# Redesigning a Minibinder Against a PadR Family Transcriptional Regulator

The target is a PadR family transcriptional regulator from Salinirubellus salinus.

Target sequence: MHNLSSFQRDLLITVAGMGPISGTEIKDHIEERWGEEVNHSRLYPNLEDLAMMNLIRINKNTGGRHNHYSVMPMGERNITSYREWESNHLDEEEDAEREENDEIE

Starting minibinder sequence: DEDELSEEDLSSIAKEFKEAIKNPDDPEKREELAEKLRKLYREQGKNPIDSEQIANAIGILMDEYPDGDISDKELLDLAKRLTKIVDKYLASQ

A model of the two together, with the target as the first chain:
């Protein structure tokens, strides 16, 4: 399981949820979420890291338009694993309540 | 000690980077460069990474030069950046 920064996690989820997506679309979306401008020099190195971790890929578009980014199967698994971790910690109260109720009965 | 790639190796990588940038719609150019890098690292006794991962990183670096207008100095810088990306990944394994 790769250890992602918060920024990298948001980039990965953006690509997974909106892909295929261009670099400019990724930039616009992440800026809206973070409430600040995201420079080329911050965006692309993090996309490169995600690609090297086999979490995303880039596809060349025929016709010379902007390239598009897509999530890889390992990227989907990374997201699913993170969501399971969140669920286990944030939704654990429901599971614990169900177990306690069964014991009372 | 970790930087085992020679200036000759970096120049060779830059030359192939130029071919990939000149042919952005041909994924084989990125794949050829990626395989070259994988082979160079294997010769240094390092565990090779998937050439597809390297090819994807190459594609993202190329996205910074969409017109394909790039100087030899910039190509050498890209070659160095690519090796840093690979080195960073290998160190994290």
């Amino acid at each position: 399981m790769h250890n992602l920064s918060s920024f990298q996690r948001d980039l990965l989820i953006t690509v997974a949820g909106m892909g295929p997506i261009s670099g400019t679309e990724i930039k616009d979306h992440i800026e809206e979420r973070w409430g600040e401008e995201v420079n080329h020099s911050r965006l692309y190195p993090n996309l490169e890291d995600l690609a090297m971790m086999n979490l995303i890929r880039i596809n060349k578009n025929t016709g010379g338009r902007h390239n598009h980014y897509s999530v890889m199967p390992m990227g989907e698994r990374n997201i699913t694993s993170y969501r399971e971790w969140e669920s286990n910690h944030l939704d654990e109260e429901e599971d614990a309540e169900r177990e306690e109720n069964d014991e009372i009965e | 000690d970790e930087d085992e790639l020679s200036e000759e190796d970096l120049s060779s990588i830059a030359k192939e980077f130029k071919e990939a940038i000149k042919n952005p719609d041909d994924p084989e150019k990125r794949e050829e460069l990626a395989e070259k890098l994988r082979k160079l690292y294997r010769e240094q006794g390092k565990n090779p990474i998937d050439s597809e991962q390297i090819a994807n990183a190459i594609g993202i670096l190329m996205d910074e030069y969409p017109d394909g207008d790039i100087s030899d100095k910039e190509l050498l810088d890209l070659a160095k950046r690519l090796t840093k990306i690979v080195d960073k990944y290998l160190a994290s394994q």

Both the structures and the verdicts on binding described here were computed, by modelling each complex and scoring its interface; nothing was measured in a laboratory.

## The middle of helix 3 and the loop after it

The first variant carried two mutations in the binder's helix 3, Gln53→Asn and Ile60→Thr. In the parent sequence, the Gln53 side chain hydrogen-bonded to the backbone of target Met52 and packed against target Asn54. Ile60 sat among target Tyr44, Leu47, Glu48, Ile58 and Tyr69. Predicted binding was weaker, and the parent sequence stayed in place. The model found no placement of the variant it could trust, so no new contacts could be read. Thr60 may have suffered from putting a polar hydroxyl into a largely greasy pocket, but the two mutations cannot be separated.

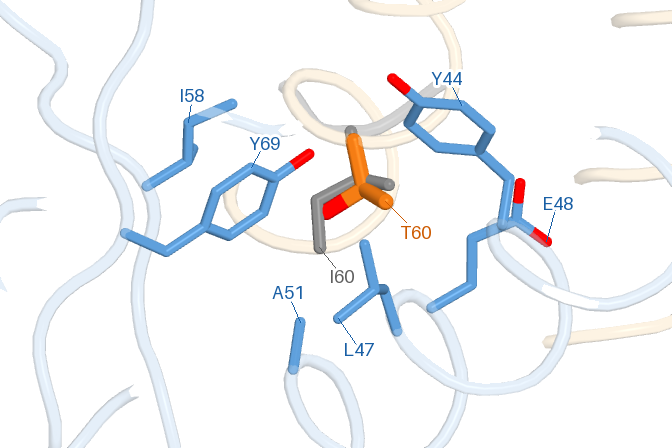
Close-up of Ile60→Thr, with the old side chain in gray, the new one in orange and target residues, including Tyr44, Leu47, Ile58 and Tyr69, in blue. Here and below, any dashes link polar atoms that lie close in one sampled model; only those that persist from model to model count as bonds in the text.

The second variant combined Glu64→Asn, in the loop after helix 3, with Tyr89→Phe, near the binder's C-terminus. Glu64 had packed on target His40 and Tyr44 while lying close to target Glu48, which has the same negative charge. Tyr89 had packed on target Met52 and Met53. The modelled interface deteriorated, with no reliable docking to examine, and the parent sequence was kept. Asn64 removed the like charge and Phe89 kept an aromatic ring, so the earlier contacts do not explain the loss.

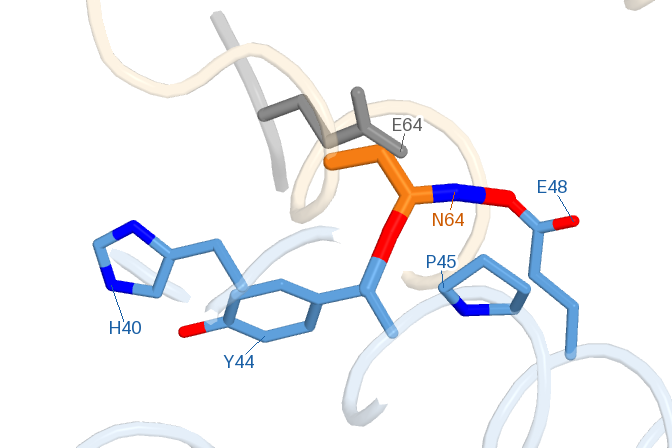
Close-up of Glu64→Asn, with target His40, Tyr44, Pro45 and Glu48.

Next came Ile60→Gln by itself, at the same helix 3 position and against the same five target residues. By the model, this variant was less likely to bind than the parent sequence, which again remained the reference. Its position on the target was too uncertain to list contacts for Gln60. A plausible reason is polarity: an amide group is costly to bury beside Leu47 and Ile58.

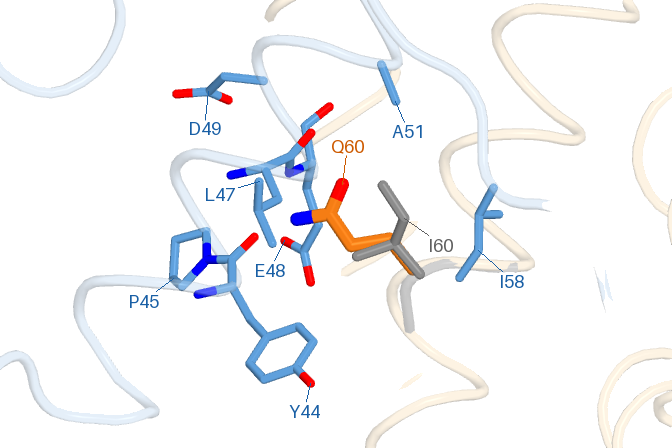
Close-up of Ile60→Gln, laid onto the earlier design's pose, with target Tyr44, Leu47, Glu48 and Ile58 among the residues drawn.

Ile60→Tyr then tested a large aromatic side chain in the same place. Predicted binding was weaker here too, and the parent sequence did not change. The model again gave no dependable arrangement of the two proteins. Tyr is much bulkier than Ile, and the space between target Leu47, Glu48 and Tyr69 was probably too small for its ring.

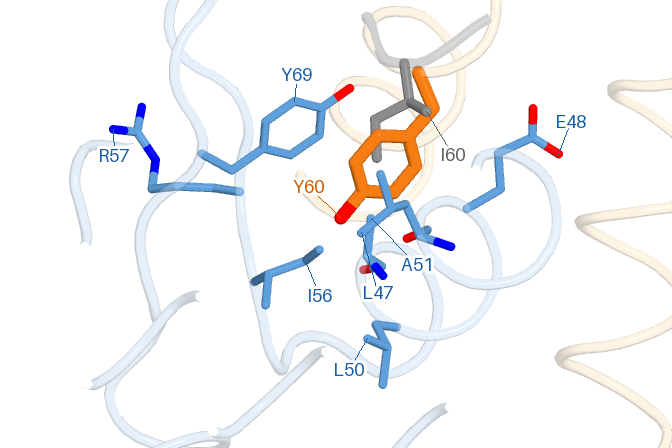
Close-up of Ile60→Tyr, laid onto the earlier design's pose, with target Leu47, Glu48, Arg57 and Tyr69 among the residues drawn.

## Asp63 at the end of helix 3

Two mutations came together in the next variant: Asp25→His, in a binder loop, and Asp63→Leu, at the end of helix 3. Asp25 made only marginal contact with target Lys60 and Asn61. Asp63 was far more engaged, hydrogen-bonding to target Tyr44, Asn67 and Tyr69 and packing on Tyr44 and Ile58. The modelled interface deteriorated, leaving the parent sequence as it was. No pose was firm enough to show what His25 or Leu63 did. Leu cannot form hydrogen bonds through its side chain, which may have contributed.

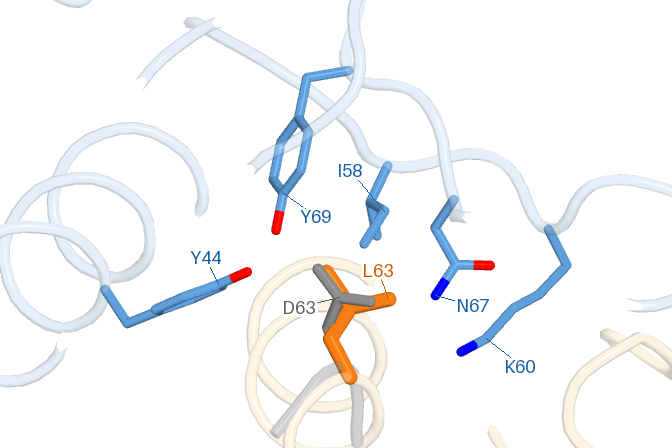
Close-up of Asp63→Leu, laid onto the earlier design's pose, with target Tyr44, Ile58, Lys60, Asn67 and Tyr69.

Asp63→Leu was also tried alone, which isolates its effect. The variant was less likely to bind, by the model, and the parent sequence was retained. Contacts for Leu63 could not be assigned with confidence. This mutation was therefore enough to weaken predicted binding without any change at Asp25, and the likeliest cause is the loss of the polar group that had served target Tyr44, Asn67 and Tyr69.

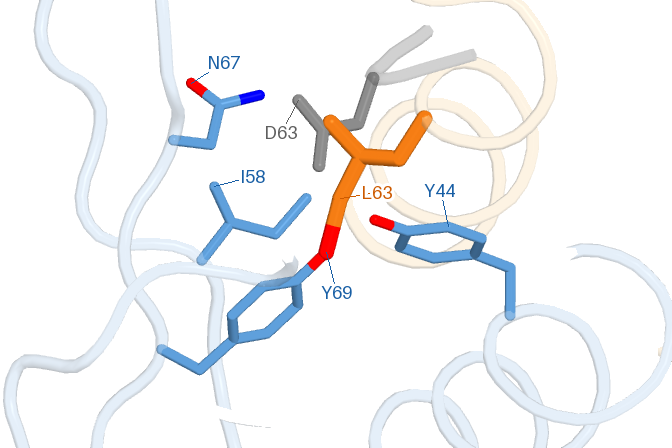
Close-up of Asp63→Leu, with target Tyr44, Ile58, Asn67 and Tyr69.

## Where helices 3 and 4 flank the target's helix

Ala57→Arg in helix 3 was paired with Ile85→Val in helix 4. Ala57 came only marginally near target Ala51 and Met52, while Ile85 packed on target Glu48 and Met52. Predicted binding was weaker, so neither mutation was carried forward. The complex was not modelled with enough certainty to describe the new contacts. Arg57 would bring a long, charged side chain to a spot where a small one had sat, a possible source of trouble, though Val85 also changed the packing surface.

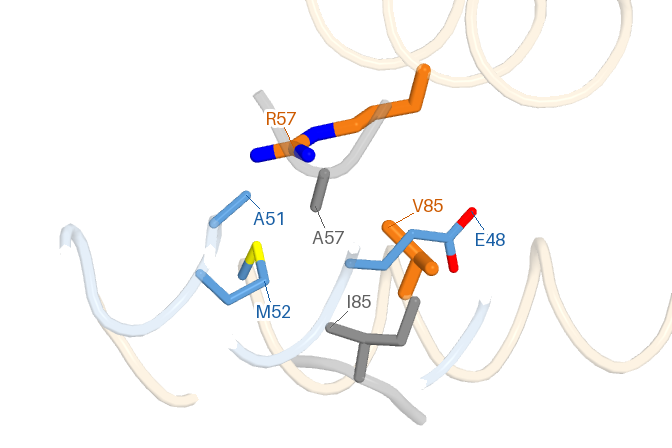
Close-up of Ala57→Arg and Ile85→Val, with target Glu48, Ala51 and Met52.

The following variant placed a different large residue at the same helix 3 position, Ala57→Trp, together with Lys88→His in helix 4. Lys88 had formed a salt bridge with target Asp49. The modelled interface was worse than that of the parent sequence, which stayed unchanged. Neither new side chain could be located reliably. His is shorter than Lys and mostly uncharged at neutral pH, so it would probably hold Asp49 less well, but Trp57 may equally have been responsible.

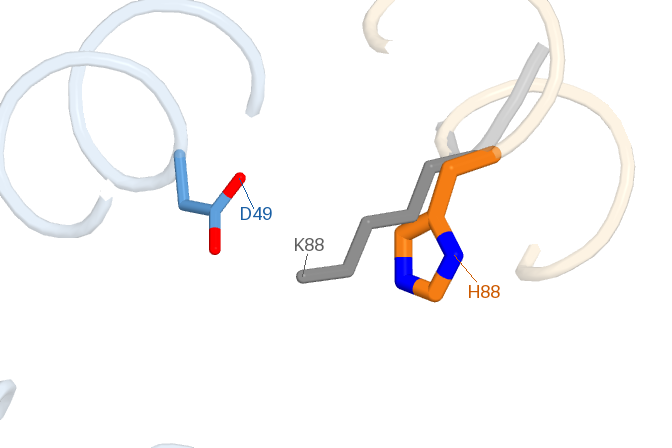
Close-up of Lys88→His, laid onto the earlier design's pose, with target Asp49.

## Back to the end of helix 3

Glu64→Asp returned to the loop position beside target His40, Tyr44 and Glu48. By the model, the variant was less likely to bind, and Glu64 remained in the parent sequence. No settled contacts were available for Asp64. The mutation shortened the side chain while keeping its negative charge, so it probably gave up some packing without relieving the repulsion from target Glu48.

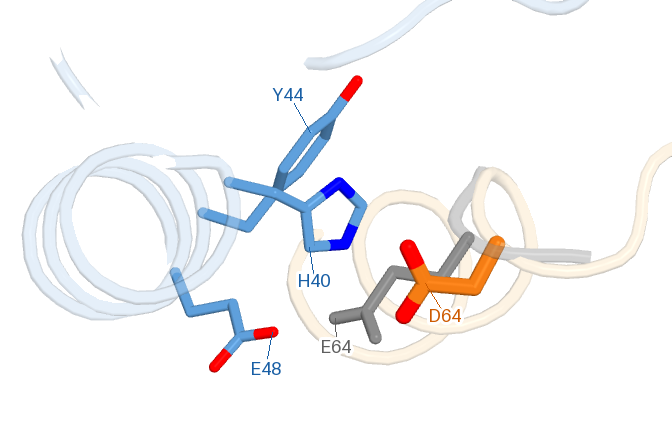
Close-up of Glu64→Asp, laid onto the earlier design's pose, with target His40, Tyr44 and Glu48.

Gln53→His and Asp63→Glu were then combined. Gln53 supplied the hydrogen bond to the backbone of target Met52, and Asp63 the polar contacts with Tyr44, Asn67 and Tyr69. The computed interface lost ground, and the parent sequence was kept. Where the two new side chains would lie remained unclear. Glu63 preserved the charge but was longer, which may have spoiled a close fit; His53 could also have caused the drop.

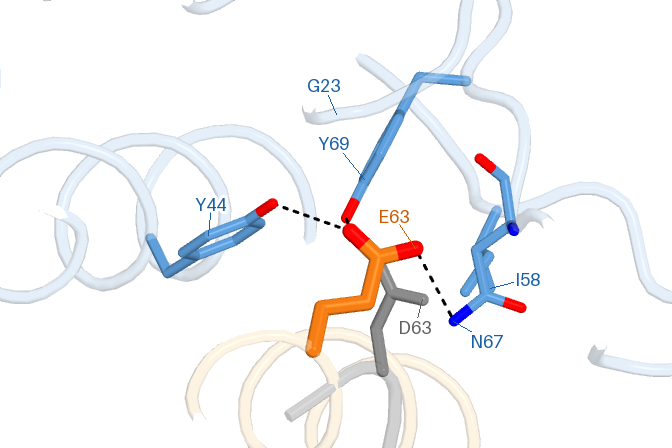
Close-up of Asp63→Glu, with target Gly23, Tyr44, Ile58, Asn67 and Tyr69.

Another pair joined Arg30→Gln, in helix 2, to Ile60→Pro, in helix 3. Arg30 had packed on target Lys60, and Ile60 still filled its pocket around Leu47 and Ile58. Predicted binding fell, and both original residues were retained. The model offered no credible pose for comparison. Pro commonly disrupts a helix when placed within it, so Pro60 is a reasonable suspect, although the variant does not clear Gln30.

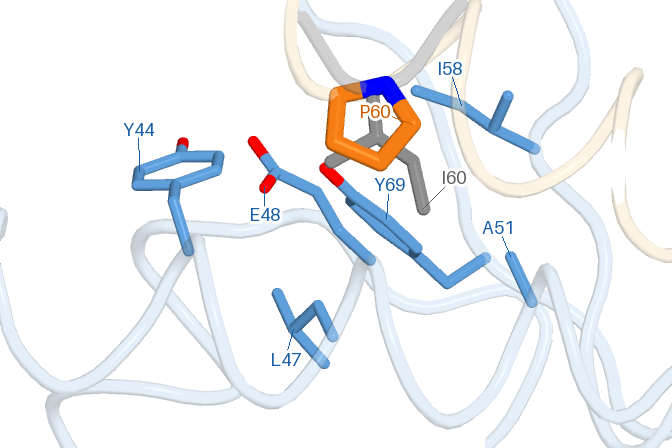
Close-up of Ile60→Pro, laid onto the earlier design's pose, with target Tyr44, Leu47, Glu48, Ile58 and Tyr69 among the residues drawn.

Asn56→Asp, in helix 3, changed a residue that packed on target Arg57. The variant was less likely to bind, according to the model, and Asn56 stayed. Its contacts could not be resolved. A negative charge near Arg57 might have been expected to help, so the known contacts do not account for this result.

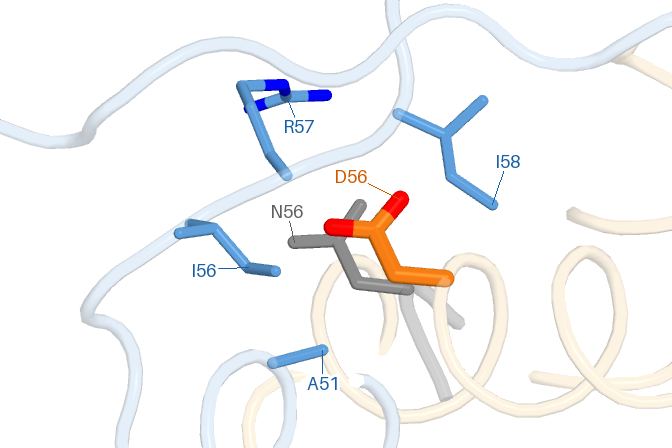
Close-up of Asn56→Asp, with target Ala51, Ile56, Arg57 and Ile58.

The next variant held Asp25→Gln, at the marginal loop position, and Asp63→Trp. Once more, Asp63 was the residue with hydrogen bonds to target Tyr44, Asn67 and Tyr69. The modelled interface deteriorated, and the parent sequence was left alone. How Trp63 would have met the target could not be determined. Its large ring system lacks the carboxylate of Asp, which probably mattered, though Gln25 was present as well.

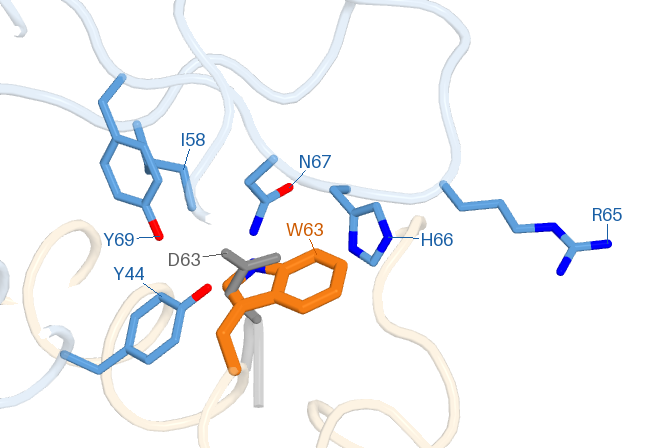
Close-up of Asp63→Trp, with target Tyr44, Ile58, Asn67 and Tyr69 among the residues drawn.

Asp63→Ala was paired with Arg81→Asn in helix 4, where Arg81 had formed a salt bridge with target Glu48. Predicted binding was weaker, and neither mutation was adopted. The docking was again too uncertain to reveal replacement contacts. Ala63 removed a hydrogen-bonding group and Asn81 removed a positive charge; either loss, or both, could lie behind the result.

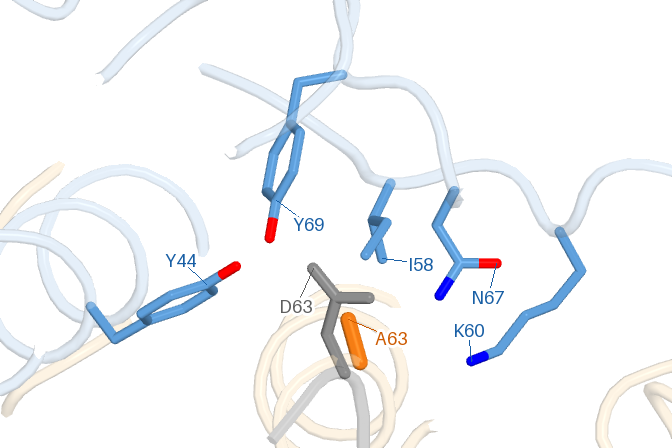
Close-up of Asp63→Ala, laid onto the earlier design's pose, with target Tyr44, Ile58, Lys60, Asn67 and Tyr69.

## The packing face of helix 3

Ile60→Leu was the mildest change so far at this position, one aliphatic side chain for another of equal size. Even so, the model judged the variant less likely to bind, and Ile60 remained. No contacts could be given for Leu60. Because Leu branches at a different point along the chain, shape rather than greasiness may be what counted.

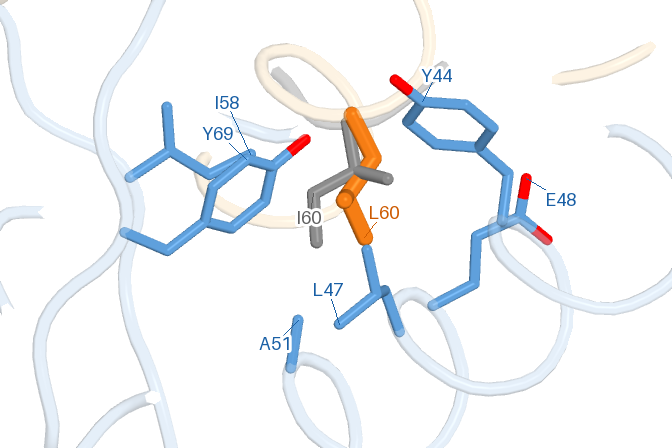
Close-up of Ile60→Leu, with target Tyr44, Leu47, Glu48, Ile58 and Tyr69 among the residues drawn.

Leu61→Met altered the neighbouring residue, which packed on target Glu48. Predicted binding was far stronger, and the variant became the new parent sequence. Met61 still packed on Glu48, now in a confidently modelled complex. Since the listed contact was the same before and after, it does not explain so large a gain.

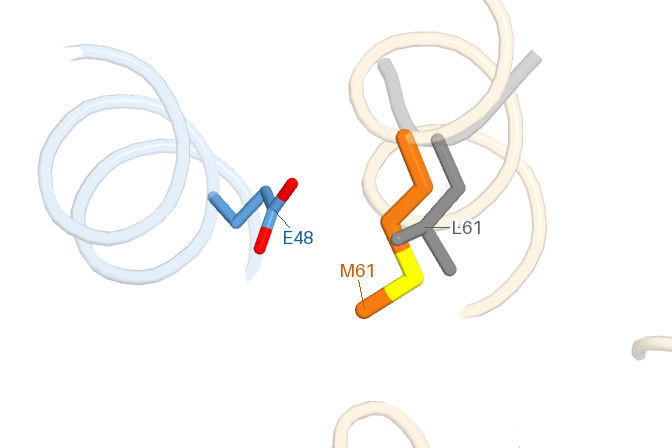
Close-up of Leu61→Met, with target Glu48.

Starting from that Met61 design, the next variant added Ala55→Ile in helix 3 and Glu64→Pro in the following loop. Ala55 had no steady contact with the target; Glu64 touched His40 and Tyr44 and lay near the like-charged Glu48. The modelled interface improved, and both mutations entered the parent sequence. Ile55 still made no steady target contact, while Pro64 packed on Tyr44 alone. Removing the negative charge near Glu48 may have helped, but the share owed to each mutation is unknown.

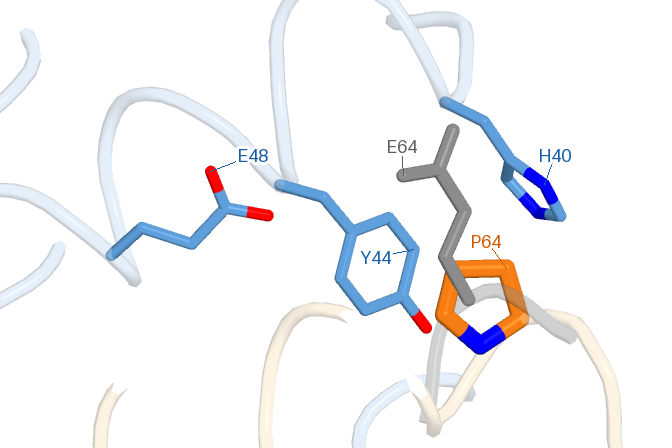
Close-up of Glu64→Pro, with target His40, Tyr44 and Glu48.

Ile60→Val revisited the pocket in this updated background, where Ile60 packed on target Leu47, Glu48, Ile58 and Tyr69. The prediction was essentially level with the parent sequence, which kept its Ile. Val60 touched the same four residues. Elsewhere, the Asn56 side chain gained a hydrogen bond to the backbone of target Ala51, and Asp63 gained one to Tyr44. Val is slightly smaller but equally greasy and branched near the backbone like Ile, which probably explains why it was tolerated.

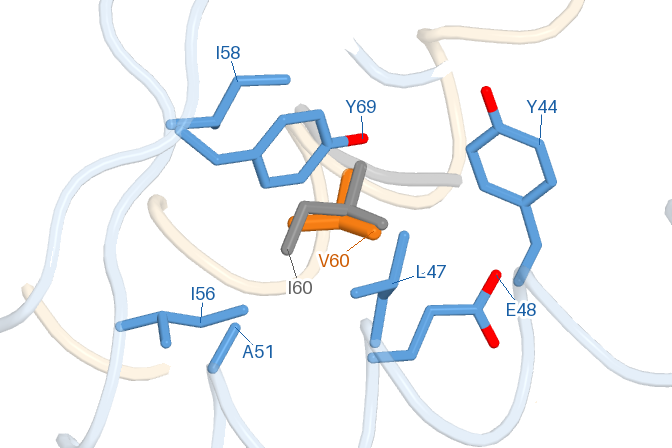
Close-up of Ile60→Val, with target Leu47, Glu48, Ile58 and Tyr69 among the residues drawn.

## A helix 4 position away from the target

Thr83→Asn, in helix 4, changed a residue with no steady target contact. Predicted binding was stronger, and Asn83 was carried forward. The new side chain did not touch the target either. Instead, binder Ile54 and Ala57 now packed on target Met52, and Tyr89 hydrogen-bonded to target Asp49. Any effect of Asn83 must therefore be indirect, and the contacts do not show how it arose.

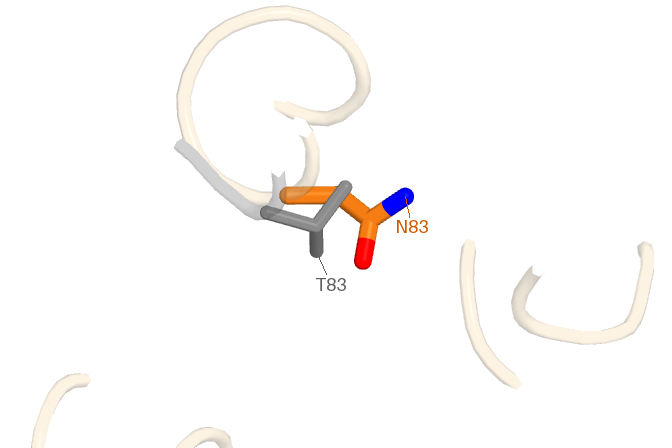
Close-up of Thr83→Asn, with no target residue close enough to be drawn.

This last variant was the best design overall. It combined Ala55→Ile, Leu61→Met, Glu64→Pro and Thr83→Asn, and its predicted binding was far stronger than that of the starting sequence.

Final minibinder sequence: DEDELSEEDLSSIAKEFKEAIKNPDDPEKREELAEKLRKLYREQGKNPIDSEQIINAIGIMMDPYPDGDISDKELLDLAKRLNKIVDKYLASQ

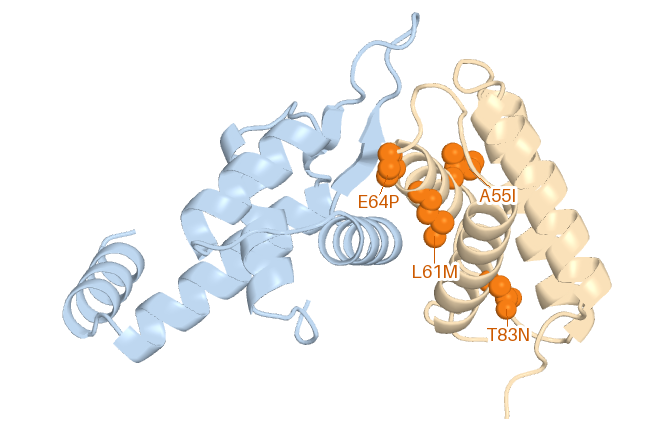
The whole final complex, with the target in pale blue, the binder in pale orange and the side chains that differ from the start as orange spheres.

## What this target wants from a binder

The predictions favor a compact, branched aliphatic residue at binder position 60, facing target Leu47, Glu48, Ile58 and Tyr69. Ile and Val were nearly equivalent there, although Val was tested only in the improved background. Gln, Tyr and Leu each weakened predicted binding on their own; Thr and Pro did so alongside other mutations.

Position 63 favors Asp, which can hydrogen-bond to target Asn67 and Tyr69. Leu alone was unfavorable, and Ala, Trp and Glu fared no better in combinations. At position 61, Met is strongly favored over Leu, for reasons the contacts leave open. At position 64, Pro packing on Tyr44 looks better than an acidic residue near Glu48, with the caution that it arrived together with Ile55.

Around the target's acidic Glu48 and Asp49, the final model keeps positively charged Arg81 and Lys88. Gln53, reaching the Met52 backbone, and the greasy or aromatic contacts of Ile54, Ala57, Ile85 and Tyr89 complete the surface around Met52. Replacements at several of these positions were tested only in pairs, so their individual importance is less certain. The safest reading is to avoid bulk at position 57, preserve Asn56, and remember that a residue outside the interface, such as Asn83, can still shift the prediction.